The site on this target, an aryl-sulfate sulfotransferase N-terminal domain-containing protein from Bacillota, posed a problem of mixed chemistry. Its strands placed tyrosine rings and aliphatic carbon alongside an arginine and a glutamate, while its loops were rich in asparagine. A binder had to cover the nonpolar surface and still provide partners for any polar groups that it took out of water.

The target sequence was: MTNPYGTNTTSVYMYFKTSDELQATYTIHCEGYNDFSRTLNNNTLSGYTTNHEYLLVGAISGQINTITVTLTNKQGNPVDTLSWSYNAPSLQGGD

The starting binder, a nanobody of 124 residues, was: QVQLVESVGGLVQPGDSLRLSCAASGPGGPPYVMAWFRQVPGKEREFVSHILLLGTTYYADSVEGRFTISRDSAKRTVYLQMNTLAPEDTAAYYCAALWLTEDPGPRPSDYESWGQGTLVTVSS

Predicted starting complex, target first:
């Protein structure tokens, strides 16, 4: 069985608070690669929370990745979107 | 290889408290998730609680308000403070750890390392 995160990926740690209970979904876009997306449900009920502590997996090592986080309320409406570029470090050295 | 070592459990009376600890030793950094599970013979392992690296906690409904999970400052030891114990809390308690996930959850199969388990008996 292959590692679901792959050997050529890195992770981004993210921590933030919101005033409302919101669910986060993230997408990683890297030129030349398929998009990677997950809904963040830290244990259980629905993933709606005010305290957001996540490890975002799937950034392509040694590449510039665009990471987009969309926050959705309990009615299913997106209420905020954050997007930024992440220059992921190389894992293999000298590549 | 990472090893998880739980403290000794015990035999207590209903209404008593007991504190369990579990230390993760070995290579690598501290686990992102540390968790407690419990198991009664003949049943599947049941999620009790977990705690993330910065202290975010989650509890099963059956223990919320009575049990408290915490981590030490080095993030390698997890504790479970069990208050107001009842006979239904009798089980083998297992520590578990998980380093890489985007969705920490209650499924035992997602956890990467396990302790040997420690027995807690609450007399009826």
């Amino acid at each position: 069985m292959t590692n679901p995160y792959g050997t050529n990926t890195t992770s981004v740690y993210m921590y933030f608070k919101t005033s409302d209970e919101l669910q986060a979904t993230y997408t990683i876009h890297c030129e030349g690669y398929n998009d990677f997306s997950r809904t963040l449900n830290n244990n259980t009920l629905s993933g709606y929370t005010t305290n957001h502590e996540y490890l975002l997996v799937g950034a392509i090592s040694g590449q510039i990745n665009t990471i987009t986080v969309t926050l959705t309320n309990k009615q299913g409406n997106p209420v905020d979107t954050l997007s930024w570029s992440y220059n992921a470090p190389s894992l293999q050295g000298g590549d | 290889q990472v090893q998880l070592v739980e403290s000794v459990g015990g035999l207590v009376q209903p209404g008593d408290s007991l504190r369990l600890s579990c230390a993760a030793s070995g290579p690598g950094g501290p686990p992102y998730v540390m968790a407690w599970f419990r198991q009664v013979p003949g049943k599947e392992r049941e999620f009790v609680s977990h705690i993330l690296l910065l202290g975010t906690t989650y509890y099963a409904d059956s223990v919320e308000g009575r049990f408290t999970i915490s981590r030490d400052s080095a993030k390698r030891t997890v504790y479970l403070q069990m208050n107001t114990l009842a006979p239904e809390d009798t089980a083998a308690y297992y520590c578990a750890a998980l380093w890489l996930t985007e969705d920490p959850g209650p499924r035992p199969s997602d956890y990467e390392s396990w302790g040997q388990g420690t027995l807690v008996t609450v007399s009826s």

All structures and binding changes described here were computational predictions, not observations. Residues are numbered sequentially along each chain, without an antibody scheme, and CDR1 to CDR3 denote the nanobody's complementarity-determining loops. Each step made one substitution in the running best, initially the starting design.

## Step 1: p.Leu53Glu

With p.Leu53Glu, the predicted association of the binder with the target deteriorated sharply. Leu53, in CDR2, had hydrogen-bonded through its backbone to the target's Glu53, which happens to share its number. The variant could not be placed reliably on the target. A new carboxylate near an existing one may have been repelled, although losing the shape of leucine could also have mattered.

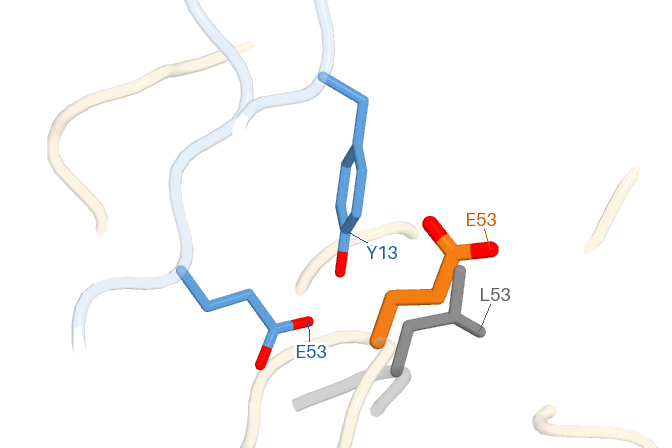
The p.Leu53Glu substitution, with the old side chain in gray, the new one in orange, and target Tyr13 and Glu53 in blue. Dashes in these pictures mark polar contacts in a single prediction; the text counts only contacts that most of the models share.

## Step 2: p.Thr101Asn

Against the target, the p.Thr101Asn variant was predicted to perform far worse than the running best. Thr101, in CDR3, had only grazed target Tyr5, Leu55 and Val57, yet asparagine left no convincing binding mode. Such light contacts did not explain the loss. The small, branched threonine may have supported the conformation of the loop.

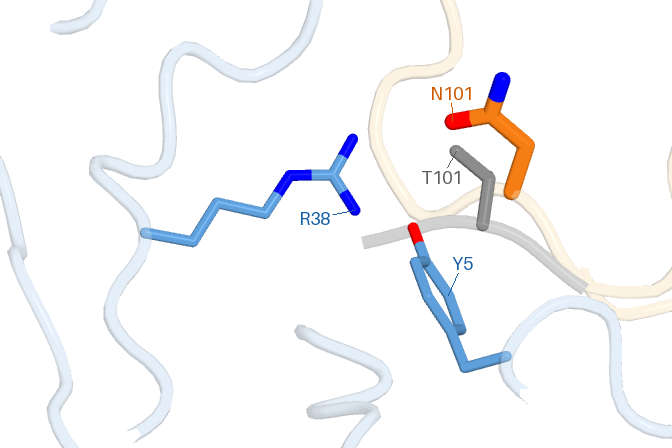
Binder p.Thr101Asn with target Tyr5 and Arg38.

## Step 3: p.Leu54Met

The predicted effect of p.Leu54Met was stronger binding, and the variant became the running best. At this CDR2 position, both residues lay against target Tyr13, Tyr15 and Glu53 and made a backbone hydrogen bond to that glutamate. Since the partners were unchanged, the gain presumably came from fit: methionine is nonpolar but unbranched, and its polarizable sulfur sits well beside aromatic rings.

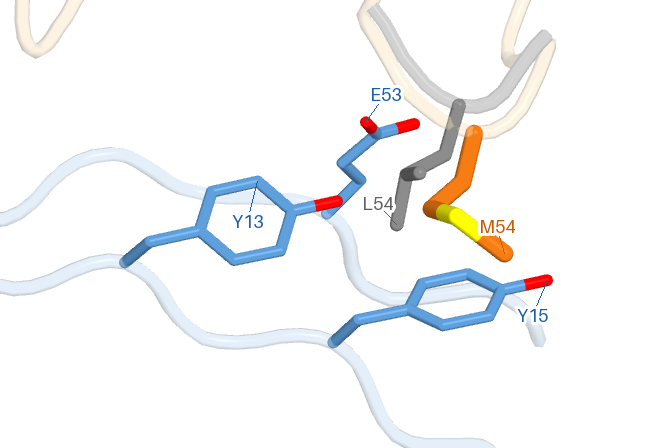
Binder p.Leu54Met with target Tyr13, Tyr15 and Glu53.

## Step 4: p.Met54Lys

With p.Met54Lys, the modelled association became much poorer, so methionine stayed. Lysine kept the same target partners and the backbone hydrogen bond, but contacts disappeared elsewhere. Binder Leu53 no longer rested on target Tyr13, binder Thr56 lost its backbone bond to target Glu53, and binder Pro104 came away from target Asn42. No salt bridge appeared despite the neighboring glutamate, suggesting that the charge paid a desolvation cost for little return.

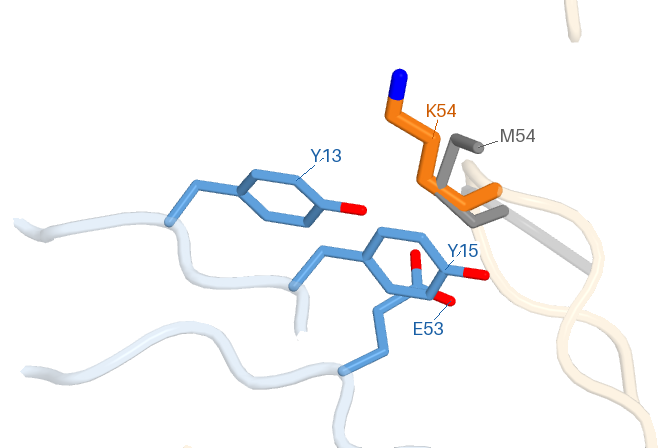
Binder p.Met54Lys with target Tyr13, Tyr15 and Glu53.

## Step 5: p.Glu112Ala

The p.Glu112Ala variant was computed to perform far worse than the running best. Glu112, in CDR3, had brushed target Met1, and alanine made no lasting contact. Binder Leu100 gained packing against target Leu55, while binder Leu53 lost its packing against target Tyr13. These changes hardly accounted for so large a penalty, and an indirect role in organizing CDR3 remained a conjecture.

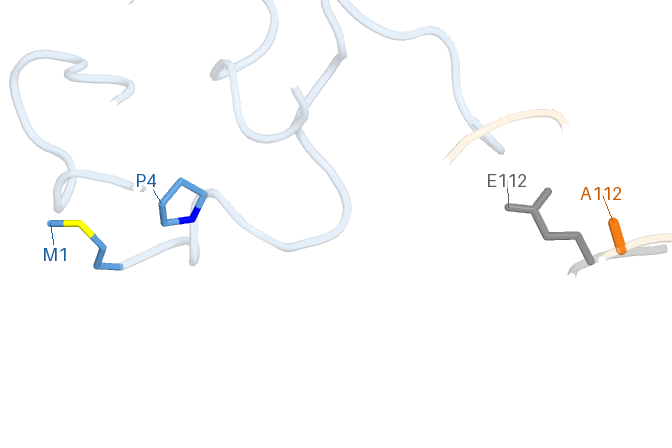
Binder p.Glu112Ala with target Met1 and Pro4.

## Step 6: p.Asp103Glu

The expected effect of p.Asp103Glu was much weaker binding. Asp103, in CDR3, had hydrogen-bonded to the backbone of target Asn42, whereas the glutamate variant had no well-defined position on the target. The charge was conserved, which pointed to geometry. A backbone partner has little freedom to adjust, and an extra methylene may have carried the carboxylate past it.

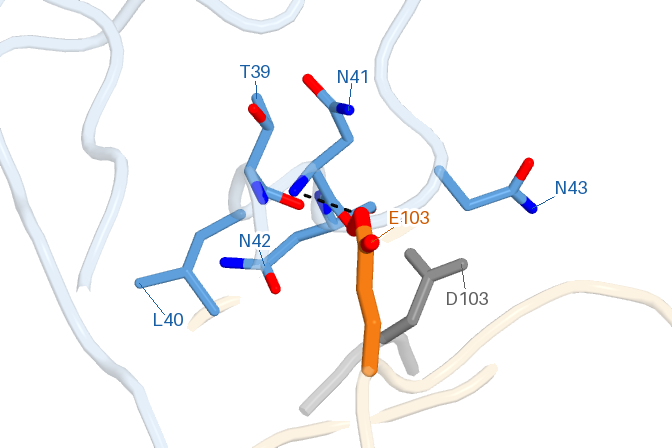
Binder p.Asp103Glu with the target segment from Thr39 to Asn43.

## Step 7: p.Glu102Val

With p.Glu102Val, the predicted association deteriorated severely. Glu102, in CDR3, had formed a salt bridge with target Arg38 and a hydrogen bond with target Tyr5, while lying against the target's Tyr26, Arg38, Leu40 and Val57. Valine yielded no dependable complex. It could supply neither polar interaction, and the nonpolar neighbors were apparently not enough to make a hydrophobic residue suitable.

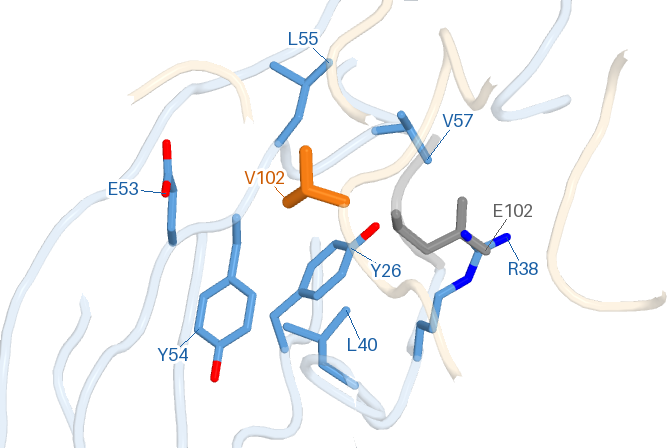
Binder p.Glu102Val with target residues including Tyr26, Arg38, Leu40 and Val57.

## Step 8: p.Pro106Leu

Against the target, the p.Pro106Leu variant was predicted to perform worse than the running best. Both residues made only glancing contact with target Asn43, so the interface offered no clear explanation. Proline restricts the backbone, and its replacement may have made CDR3 more costly to order.

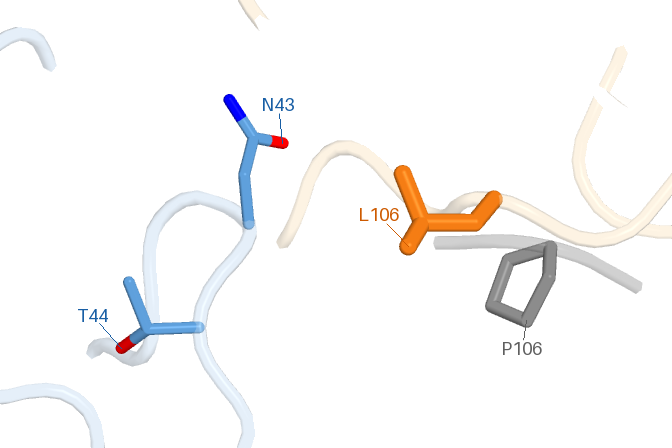
Binder p.Pro106Leu with target Asn43 and Thr44.

## Step 9: p.Thr101Leu

The computed effect of p.Thr101Leu was far weaker binding. Threonine's marginal contacts with target Tyr5, Leu55 and Val57 gave way to an uncertain placement of the whole binder. Polar asparagine and nonpolar leucine had now both failed here. Each is larger than threonine and lacks its hydroxyl and beta branch, so shape or local bonding probably mattered more than overall polarity.

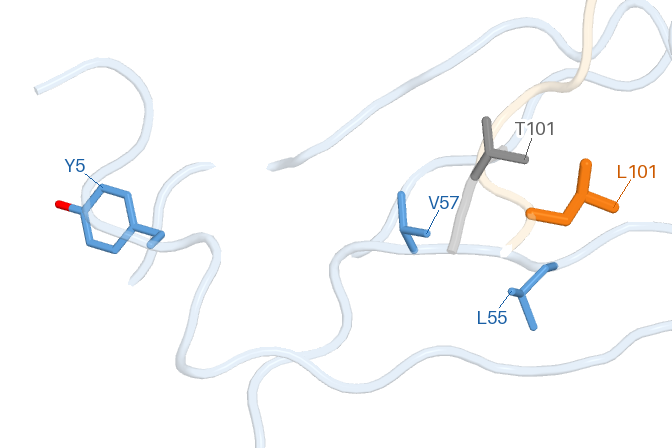
Binder p.Thr101Leu with target Tyr5, Leu55 and Val57.

## Step 10: p.Pro104Leu

With p.Pro104Leu, the modelled association worsened greatly. The ring of Pro104, in CDR3, had rested against target Asn42, and no reliable arrangement emerged with leucine. Proline offers a compact packing surface while constraining the turn of a chain, and the substitution may have disturbed both functions.

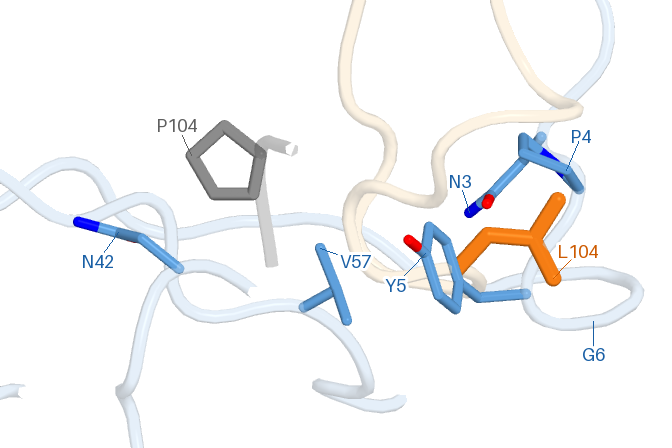
The p.Pro104Leu variant laid onto the earlier design's pose, with target residues including Tyr5, Asn42 and Val57.

## Step 11: p.Tyr32Glu

The p.Tyr32Glu variant performed far worse than the running best in the prediction. Tyr32, in CDR1, had lain against target Tyr13, Tyr54 and Leu55 and hydrogen-bonded to the backbone of target Glu53 and Leu55. The variant had no trustworthy bound structure. Glutamate probably failed because it lacked both the broad ring and a hydroxyl able to donate as well as accept a hydrogen bond.

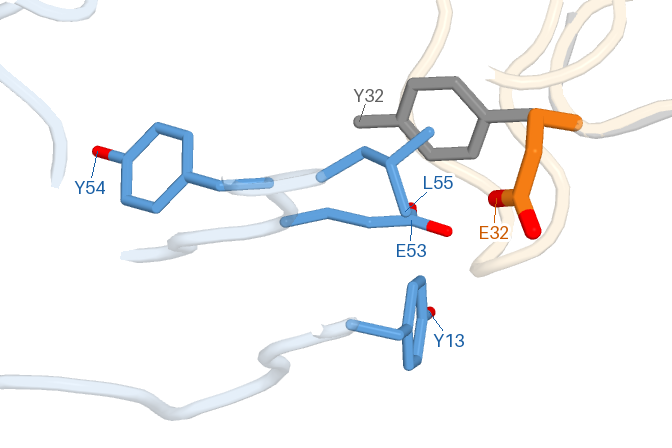
The p.Tyr32Glu variant superimposed on the earlier design's pose, with target Tyr13, Glu53, Tyr54 and Leu55.

## Step 12: p.Leu100Lys

The predicted effect of p.Leu100Lys was stronger binding, and Lys100 joined Met54 in the running best. Leucine at this CDR3 position had packed against target Asn3 and Tyr5. Lysine kept the Tyr5 contact and added hydrogen bonds to the backbone of target Gly6 and Thr9 and to the Thr9 side chain. Its methylenes seemed to preserve nonpolar packing while its ammonium group reached oxygen atoms that leucine could not use.

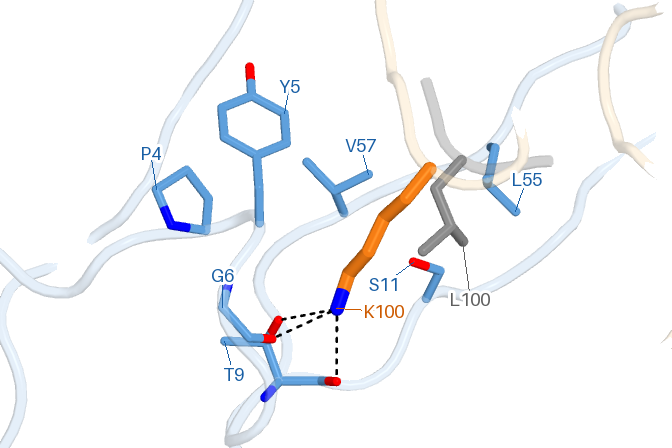
Binder p.Leu100Lys with target residues including Tyr5, Gly6 and Thr9.

## Step 13: p.Pro104Met

With p.Pro104Met, the computed association deteriorated markedly. In the current running best, Pro104 only skimmed target Asn42 and Asn43, yet methionine left the binding mode unresolved. The failure of both a branched and an unbranched hydrophobic replacement suggested that proline contributed chiefly by shaping the loop.

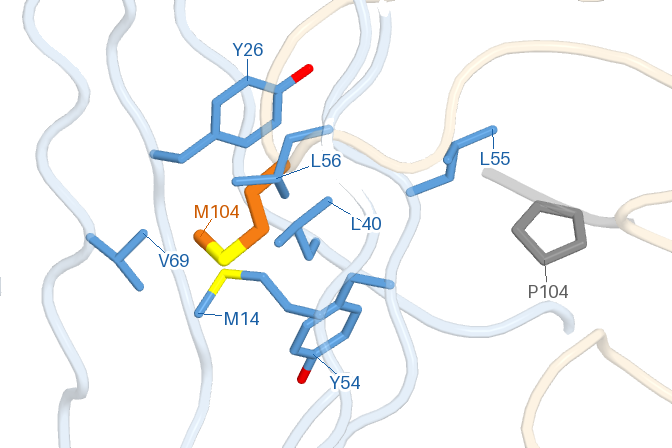
The p.Pro104Met variant laid onto the earlier design's pose, with target residues including Tyr26, Leu40 and Leu55.

## Step 14: p.His50Trp

Against the target, the p.His50Trp variant was predicted to perform better than the running best, and it was carried forward. Histidine at this CDR2 position had contacted target Asn43, whereas tryptophan lay against target Asn42. The larger indole may have covered the asparagine loop more effectively, since amides can pack against aromatic faces. The gain came even though binder Met54 lost its contact with target Tyr13.

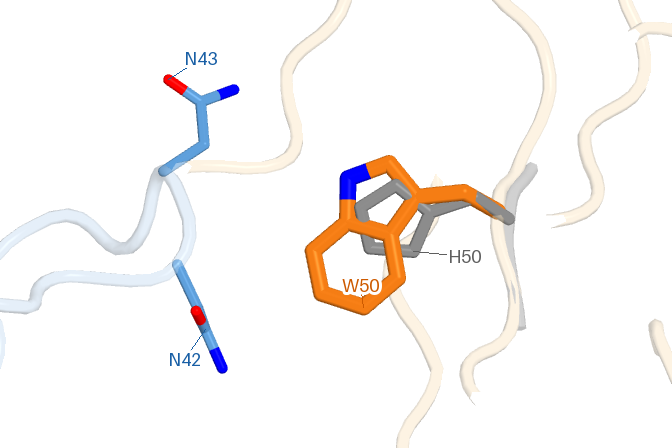
Binder p.His50Trp with target Asn42 and Asn43.

## Step 15: p.Trp99Arg

The expected effect of p.Trp99Arg was weaker binding. Either residue at this CDR3 position had only slight contact with target Leu55, but with arginine, binder Trp50 no longer lay against target Asn42. Trp99 may therefore have acted within the nanobody, helping to position residues that did meet the target.

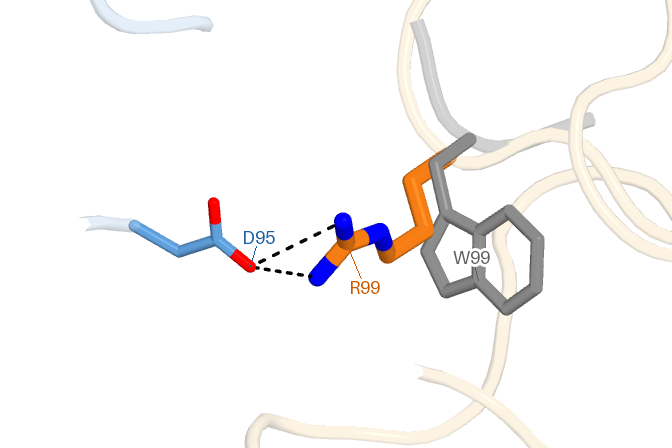
Binder p.Trp99Arg with target Asp95.

## Step 16: p.Glu102Asp

With p.Glu102Asp, the predicted association seemed to hold, and the running best kept glutamate. Aspartate preserved the salt bridge to target Arg38 and the hydrogen bond to target Tyr5. It gave up packing against target Tyr5 and Leu40 but gained a hydrogen bond to target Tyr26. Set beside the valine result, this implied that the carboxylate mattered more than the length of its tether.

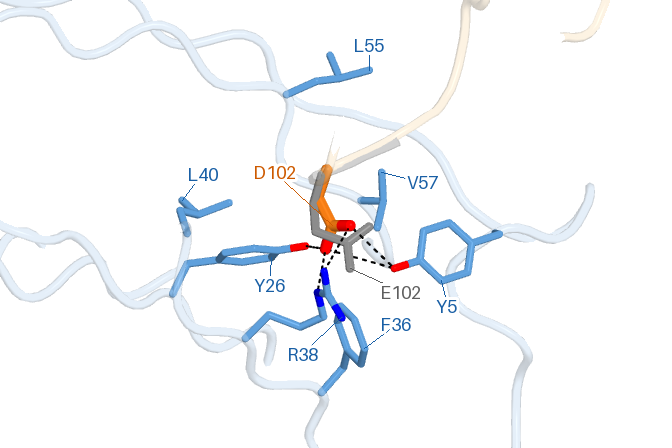
Binder p.Glu102Asp with target residues including Tyr5, Tyr26, Arg38 and Leu40.

## Step 17: p.Met54Phe

The p.Met54Phe variant was computed to perform far worse than the running best. Phenylalanine retained methionine's contacts with target Tyr15 and Glu53, including the backbone hydrogen bond, and also reached target Tyr13. The contacts thus did not explain the loss. Taken with leucine and lysine, the result suggested a preference for an uncharged, flexible chain, which a rigid ring could not imitate.

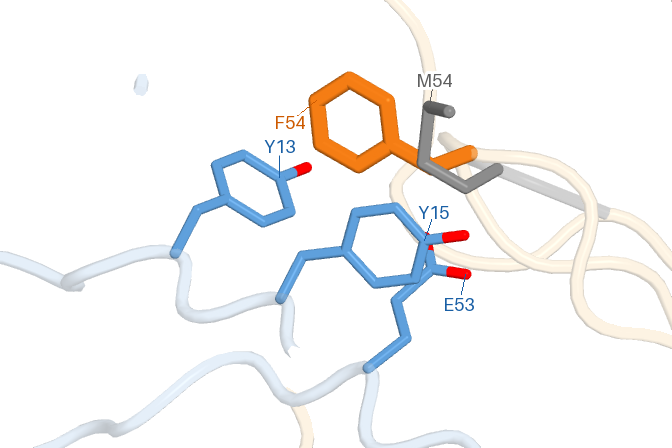
Binder p.Met54Phe with target Tyr13, Tyr15 and Glu53.

## Step 18: p.Leu53Ile

The predicted effect of p.Leu53Ile was much weaker binding. Leu53 had packed against target Tyr13 and bonded through its backbone to target Glu53. Isoleucine scarcely reached either, and the binder shifted on the target. Because the two residues are isomers, the likely cause was shape: a branch beside the main chain may have disturbed the alignment of CDR2.

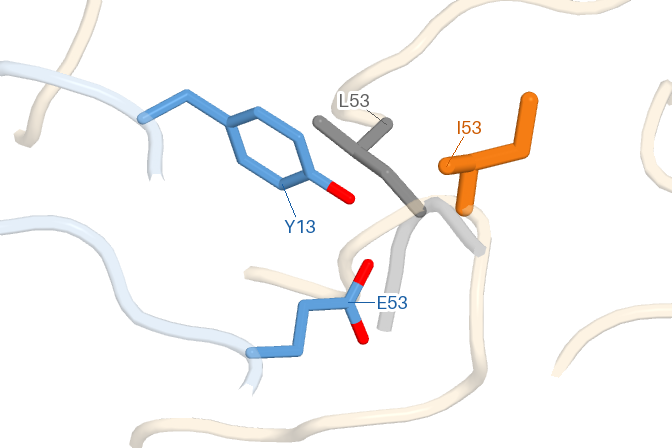
Binder p.Leu53Ile with target Tyr13 and Glu53.

## The resulting design

The best design overall carried p.His50Trp/p.Leu54Met/p.Leu100Lys. It was predicted to bind far better than the starting nanobody, and its interface was modelled with confidence.

Its sequence was: QVQLVESVGGLVQPGDSLRLSCAASGPGGPPYVMAWFRQVPGKEREFVSWILLMGTTYYADSVEGRFTISRDSAKRTVYLQMNTLAPEDTAAYYCAALWKTEDPGPRPSDYESWGQGTLVTVSS

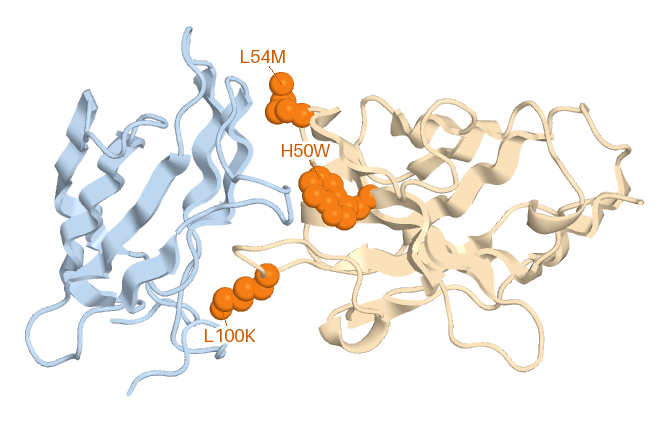
The whole final complex, with the target in pale blue, the binder in pale orange, and the side chains introduced by p.His50Trp/p.Leu54Met/p.Leu100Lys as orange spheres.

Along the target's strands, the predictions favored close packing joined to hydrogen bonds. Binder Tyr32 supplied both, covering target Tyr13, Tyr54 and Leu55 and bonding to the strand backbone. Binder Leu52, Leu53, Met54 and Thr56 gathered around target Glu53, with leucine preferred at binder position 53 and a pliable, neutral chain at 54. Elsewhere they favored a large aromatic at binder position 50 against target Asn42, lysine at 100 to reach target Gly6 and Thr9, and a carboxylate of either length at 102 for target Arg38 and Tyr5.

The predictions disfavored the charges tried at binder positions 32, 53 and 54, beta branching at 53, a phenyl ring at 54, and loss of the acid at 102. They also favored keeping the binder's short Asp103 and its Pro104 and Pro106 beside the asparagine loop, along with Trp99, Thr101 and Glu112. In this CDR3, sparse contact with the target was no sign that a residue could be freely replaced.